# Recognition of an OmpR/PhoB-type domain by a nanobody

Target, a bacterial OmpR/PhoB-type domain-containing protein (possibly a single domain of it): MSSPVFDPMNQTILSDGQRVQLTPKAFALLEQLRASTGQLVTKDNLLNSVWPHVCVGDAVLKNTIREIRRALQDDPRQPRFIETVHRRGLSLGQ

Starting nanobody, the binder: QVQLVESGGGLVQPGGSLRLSCAASGSLSDLFSVGWYRQAPGEQRESVASMINNRYPLYADSVKGRFTISRDNAKNTVALQMNSLKPEDTAVYYCHAIRYSDNSATHYWGQGTQVTVSS

The site was largely helical, running from target Pro24 to Ser36 and from Asn45 to Val50. It was bordered by loop residues Pro8, Met9 and Trp51 to His53, and by Gln11 on a strand. Residues are numbered sequentially along each chain, without an antibody numbering scheme. All structures and outcomes described here were predicted by computation, and none was measured.

In the starting complex, CDR1 set Phe32 against target Ala28, Glu31 and Gln32, while its Asp30 hydrogen-bonded to target His53. CDR2 residues Ile52, Asn53, Tyr56 and Leu58 covered target Gln32, Arg34, Ala35 and Ser49. CDR3 laid Tyr100 across target Gln11, Pro24 and Ala28, and binder Tyr37, His107 and Trp109 gathered around target Met9. Each design was made from the current lead, initially the starting nanobody, and compared with it.

## The helical face at Pro24 and Ala28

Phe32Leu, in CDR1, ranked worse. The phenyl ring had rested on target Ala28, Glu31 and Gln32, whereas the leucine design could not be placed reliably on the target. Leucine is hydrophobic too, but shorter and branched, so the ring's reach and flat shape probably mattered.

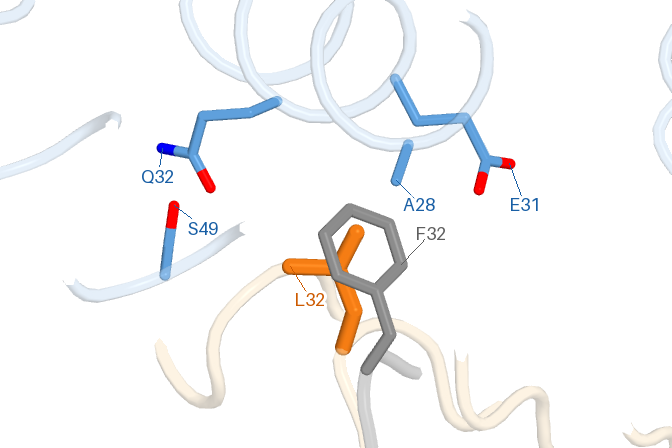
Phe32Leu beside target Ala28, Glu31, Gln32 and Ser49, with the old side chain in gray, the new one in orange and target residues in blue. These views use one predicted model apiece and draw its polar contacts as dashes; a bond that most other predictions lack is treated as absent in the text.

With Ser104Ile, in CDR3, predicted affinity fell sharply. The serine had only grazed target Pro24, yet the mutant had no dependable binding geometry. So faint a contact does not explain the loss; a bulky, β-branched residue may have crowded the interface or reshaped the loop.

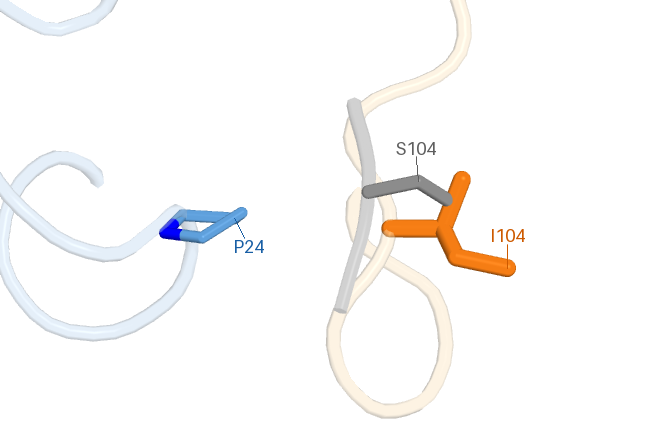
Ser104Ile near target Pro24.

Tyr100Lys, also in CDR3, made the modelled interaction much weaker. Tyrosine had spread over target Gln11, Pro24 and Ala28, and with lysine the arrangement of the complex became uncertain. A flexible, charged chain was presumably a poor substitute for a ring on this partly nonpolar surface.

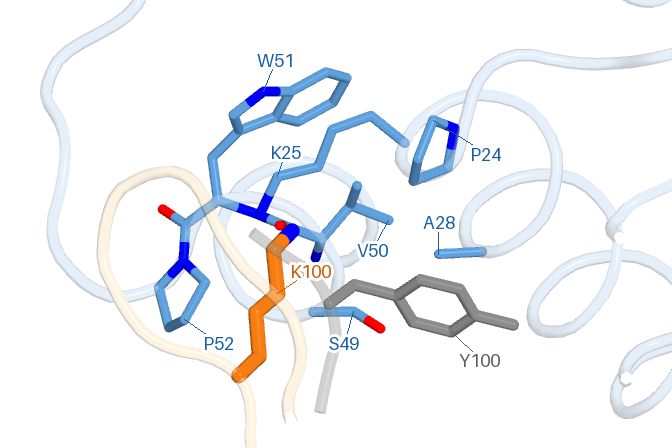
Tyr100Lys laid onto the earlier design's pose, with target Pro24, Lys25, Ala28 and Ser49 to Pro52.

## Around Gln32 and the Trp51 loop

Pro57Ile, in CDR2, left the ranking essentially unchanged and was not kept. Both side chains merely brushed target Ala35, although binder Ile52 shifted its packing from Ala35 to target Glu31. Position 57 seemed too peripheral for a larger hydrophobic group to help.

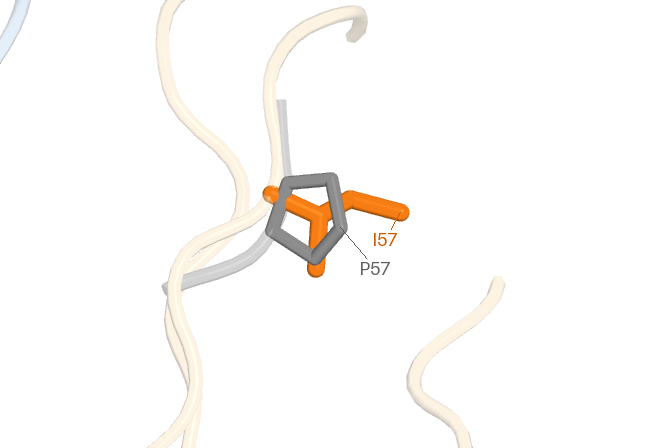
Pro57Ile, with no target residue near enough to be drawn.

Predicted affinity held steady with Asn53Ser, and the current lead stayed in place. This CDR2 asparagine had hydrogen-bonded to target Gln32 and Ser49 and also packed against the latter. Serine gave up the packing but kept the bonds, suggesting that a smaller polar group could do the same job.

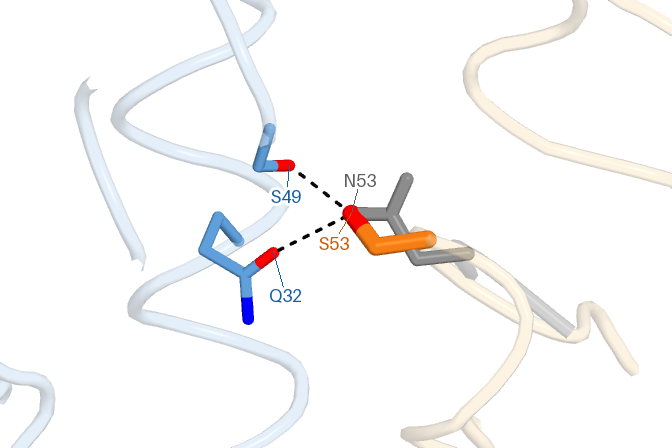
Asn53Ser with target Gln32 and Ser49.

The Phe32Met design was inferior by the score. Methionine still lay against target Ala28 and Gln32 but lost the ring's contact with Glu31. Binder Ile52 also left target Gln32, while Tyr100 picked up target Phe27. As with leucine, hydrophobicity alone apparently could not replace the shape of phenylalanine.

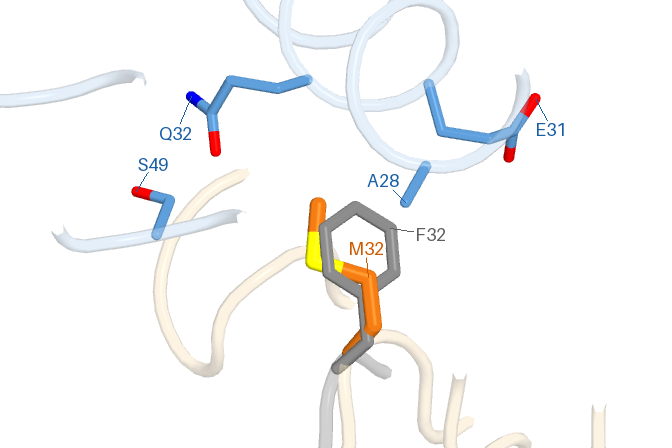
Phe32Met among target Ala28, Glu31, Gln32 and Ser49.

Asp102Glu, in CDR3, made no appreciable difference to the ranking and was set aside. The charge was preserved and the side chain lengthened, but glutamate, like aspartate, only skimmed target Pro24, Lys25 and Trp51.

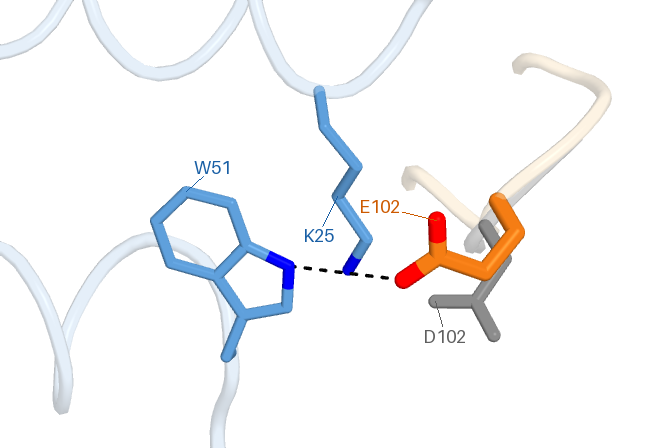
Asp102Glu next to target Lys25 and Trp51.

Arg55Gly, in CDR2, was expected to reduce affinity. Neither residue had a persistent contact with the target, but the neighbours moved. Binder Asn53 lost its hydrogen bond to target Gln32 and its packing on Ser49, and Ile52 exchanged target Ala35 for Glu31. Farther away, binder His107 gained a hydrogen bond to the backbone of target Pro8. Glycine may have loosened CDR2, making the effect an indirect one.

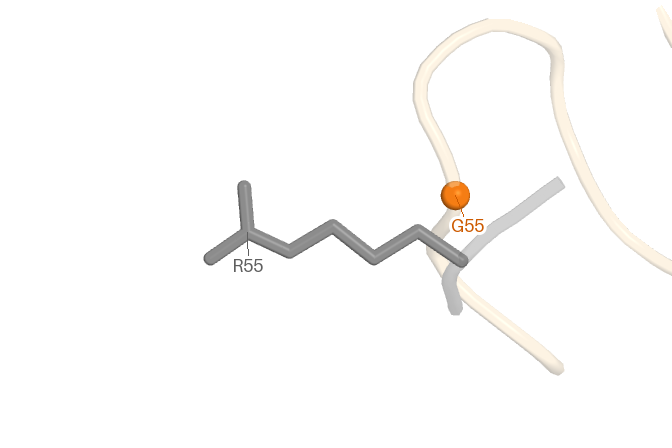
Arg55Gly, shown without target residues because none lies close enough.

Phe32Tyr ranked far worse. Adding only a hydroxyl to the ring that had lain on target Ala28, Glu31 and Gln32 left the complex without a trustworthy orientation. There may have been no room for that group, or no partner to repay its burial. Together with the leucine and methionine designs, this pointed to a close fit for phenylalanine.

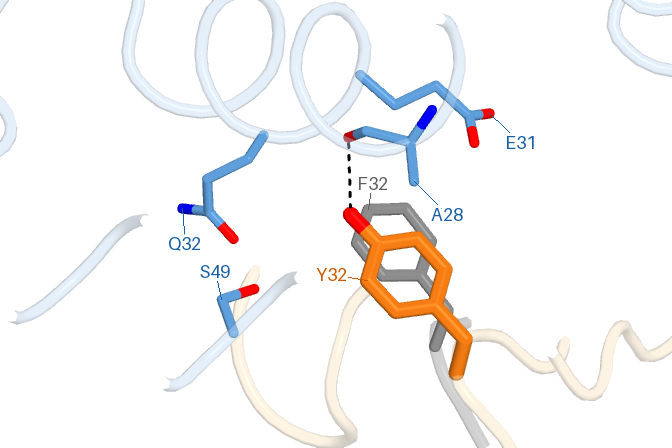
Phe32Tyr against target Ala28, Glu31, Gln32 and Ser49.

The modelled interaction weakened with Ile52Asn, in CDR2. Isoleucine had packed on target Gln32 and Ala35; asparagine retained Ala35 and hydrogen-bonded to the backbone of Glu31. Binder Tyr56 lost its contact with target Gln32, Asn53 switched its bond with target Ser49 to that residue's backbone, and Tyr100 gained target Phe27. A polar group must shed water to bind, and the new bond probably did not repay both that cost and the lost packing.

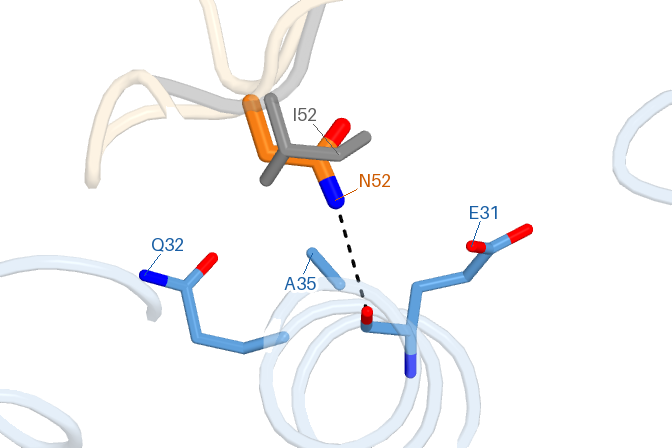
Ile52Asn with target Glu31, Gln32 and Ala35.

## The Arg34–Ala35 patch and the His53 edge

Leu58Tyr, in CDR2, raised predicted affinity and became the current lead. Tyrosine packed on target Arg34 and Ala35, as leucine had, but offered a flat ring and a polar tip, both well suited to an arginine neighbour. The wider interface also adjusted: binder Tyr100 gained target Phe27, and His107 packed on target Pro8 and bonded to its backbone. Meanwhile binder Ile52 left target Ala35, and Asn53 lost its hydrogen bonds to target Gln32 and Ser49. The benefit may therefore have come partly from a reseating of the nanobody.

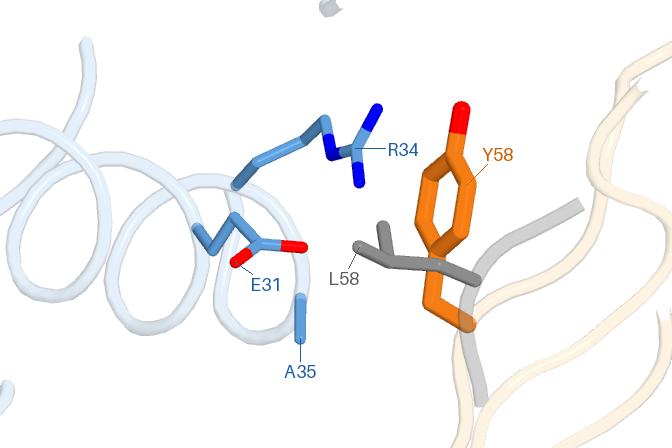
Leu58Tyr beside target Glu31, Arg34 and Ala35.

Asn53Ser, now on the Tyr58 background, ranked level with the current lead and was not retained. Where asparagine only packed on target Ser49, serine restored hydrogen bonds to Gln32 and Ser49. Binder Asp30, however, lost its packing on target Pro52 and its bond to His53, so gains and losses may have cancelled.

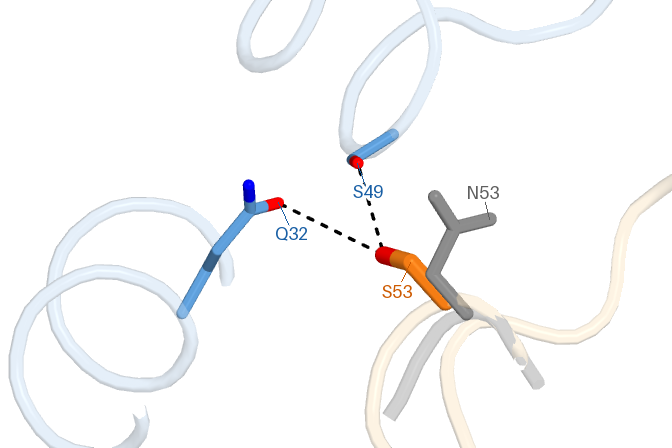
Asn53Ser in the Tyr58 background, with target Gln32 and Ser49.

Asp30Ser, in CDR1, had little effect on predicted affinity, and the lead kept its aspartate. That residue packed on target Pro52 and His53 and hydrogen-bonded to the histidine, while serine hardly reached either. These contacts seemed to be worth little, as is common at an edge where water competes for polar groups.

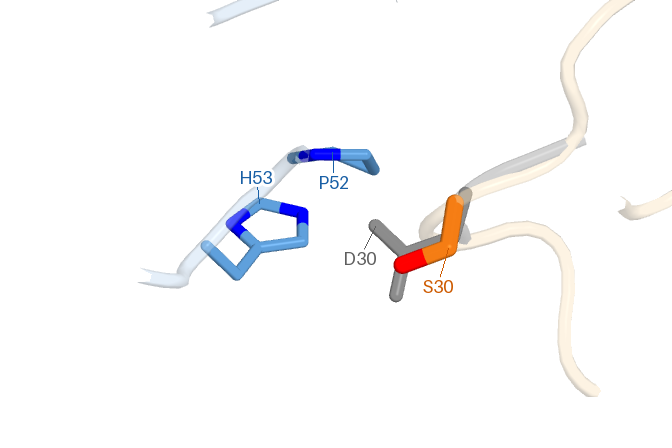
Asp30Ser near target Pro52 and His53.

## The helix from Pro24 to Ser36

Tyr100Trp was expected to reduce affinity greatly. In the current lead, this tyrosine packed on target Gln11, Pro24, Phe27 and Ala28 and hydrogen-bonded to Glu31, while its backbone bonded to target Lys25. No convincing complex emerged with tryptophan. Since a larger aromatic fared badly, as lysine had, the site probably required tyrosine's particular dimensions and perhaps its hydroxyl.

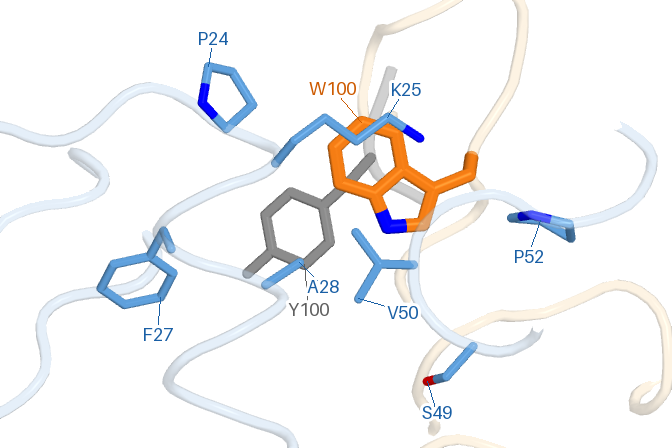
Tyr100Trp superimposed on the earlier design's pose, with target Pro24, Lys25, Phe27, Ala28, Ser49, Val50 and Pro52.

Predicted affinity fell with Tyr58Phe. The ring still packed on target Arg34 and Ala35, although binder His107 no longer lay against target Pro8. This mutation removed only the hydroxyl, which suggested that tyrosine's advantage over both leucine and phenylalanine involved its polar tip.

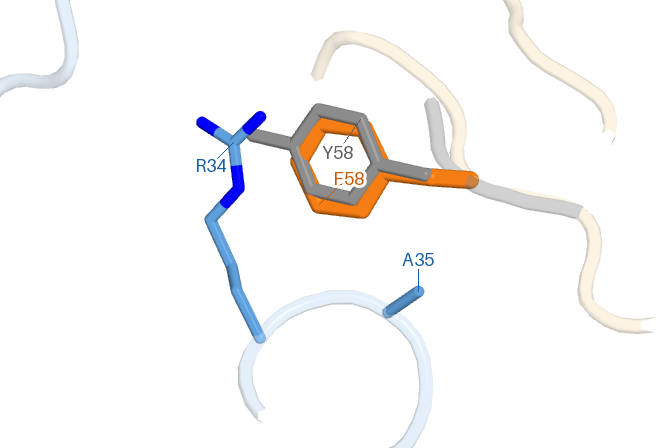
Tyr58Phe with target Arg34 and Ala35.

Tyr56Thr, in CDR2, ranked better and was carried forward with Tyr58 as the current lead. Tyrosine had leaned on target Gln32, whereas the compact threonine packed on Ala35. Binder Phe32 lost its contact with target Gln32, and His107 its packing on target Pro8. The contacts alone do not account for the gain, but a smaller residue may have let CDR2 settle more comfortably against the end of the helix.

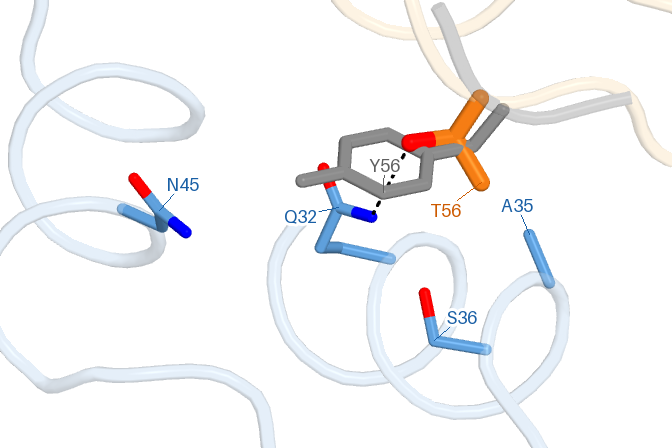
Tyr56Thr among target Gln32, Ala35, Ser36 and Asn45.

The combination Arg55Thr/Tyr58Gln/Tyr100Asp/Ser104Ile was markedly inferior by the score. In the current lead, Arg55 and Ser104 only lightly met target Asn45 and Pro24, respectively. Tyr58 packed on target Arg34 and Ala35 and by now hydrogen-bonded to Arg34, and Tyr100 held its broad patch around target Pro24 to Glu31. The mutant could not be positioned with confidence. Removing both rings and bringing a negative charge near target Glu31 were plausible liabilities, and Ser104Ile had been damaging alone, but the loss could not be assigned to any one mutation.

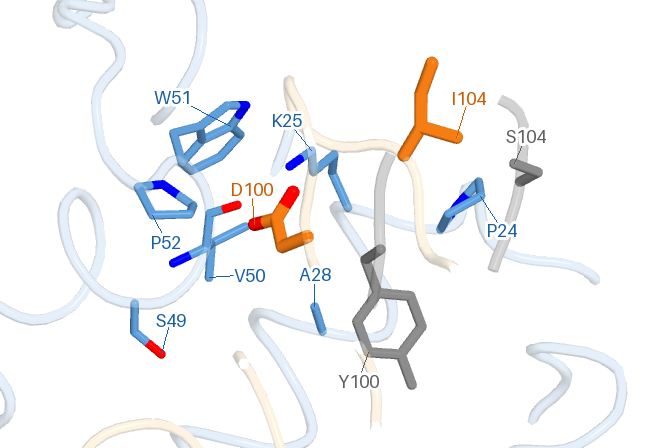
Tyr100Asp/Ser104Ile laid onto the earlier design's pose, with target Pro24, Lys25, Ala28 and Ser49 to Pro52.

## The loop from Trp51 to His53

With Ser29Tyr, in CDR1, the modelled interaction was about as strong as before, so the current lead stood. Serine had no lasting contact with the target, while tyrosine reached target His53 and packed against it. By itself, this added contact at the rim brought no evident advantage.

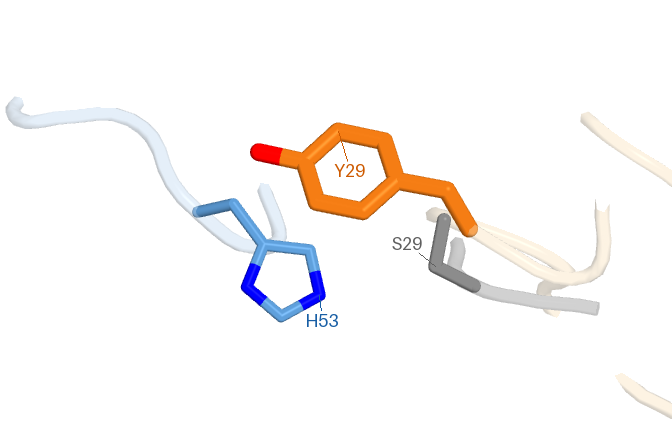
Ser29Tyr beside target His53.

Ser29Tyr/Asp30Gly/Ile98Val/Asp102Glu was expected to enhance affinity and became the current lead. In CDR1, Tyr29 again packed on target His53, while Gly30 gave up aspartate's bond to that histidine and only grazed target Pro52. In CDR3, Val98 lost isoleucine's faint contact with target Pro8. Glu102 packed on target Lys25 and hydrogen-bonded to Trp51, both of which aspartate had scarcely reached. Binder Phe32 also gained target Ser49.

Ser29Tyr and Asp102Glu had each been neutral alone, the latter on the starting background, and the other mutations were never isolated. The changes may have cooperated, with glycine letting CDR1 adjust and glutamate extending toward the lysine and the indole NH, but none could be credited individually.

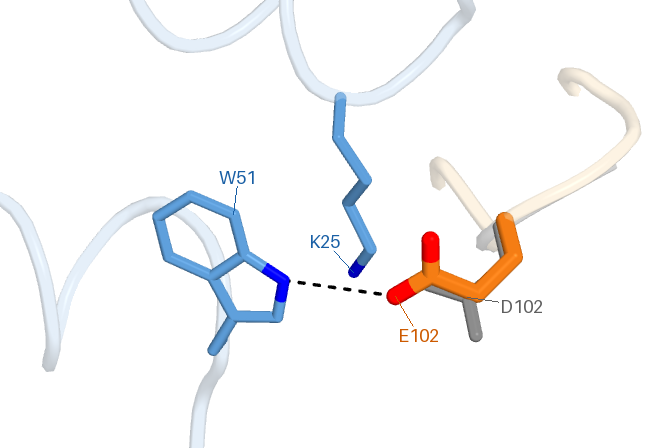
Asp102Glu with target Lys25 and Trp51.

## The complete interface

That design was the best overall. It carried Ser29Tyr/Asp30Gly/Tyr56Thr/Leu58Tyr/Ile98Val/Asp102Glu, ranked far better than the starting nanobody and had a confidently predicted interface.

Final nanobody: QVQLVESGGGLVQPGGSLRLSCAASGSLYGLFSVGWYRQAPGEQRESVASMINNRTPYYADSVKGRFTISRDNAKNTVALQMNSLKPEDTAVYYCHAVRYSENSATHYWGQGTQVTVSS

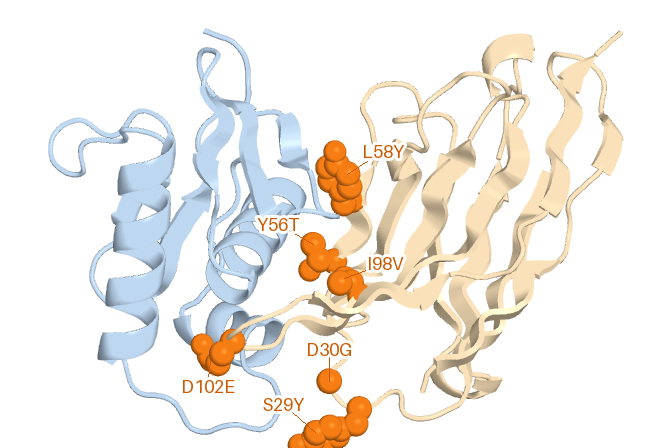
The whole final complex, with the target in pale blue, the binder in pale orange and side chains that differ from the start as orange spheres.

## What the target asks of a binder

The predictions favored closely fitted aromatic rings on the target's helical face. Binder position 32 called for phenylalanine, finally resting on target Ala28, Glu31 and Ser49. Position 100 called for tyrosine, spanning target Gln11, Pro24, Phe27 and Ala28 and bonding to Glu31. Neither accepted any replacement tried, even another aromatic.

In CDR2, the predictions preferred hydrophobic isoleucine at 52 against target Gln32, and tyrosine with its hydroxyl at 58 against target Arg34 and Ala35. Position 56 suited a small threonine, which in the final model packed on target Ala35 and hydrogen-bonded to Gln32. Arg55, ultimately bonded to target Asn45, was worth keeping, while position 53 accepted asparagine or serine. Binder Tyr37, His107 and Trp109 still packed on target Met9, but their importance was never tested.

The rim was more permissive. Tyr29 against target His53 and Glu102 against target Lys25 and Trp51 were favored only as part of a combination with Gly30 and Val98. The changes the predictions argued against were reshaping the rings at 32 and 100, removing the hydroxyl at 58, and placing asparagine at 52, glycine at 55 or isoleucine at 104. The last two showed that a residue with little or no direct contact could still matter to the modelled interaction.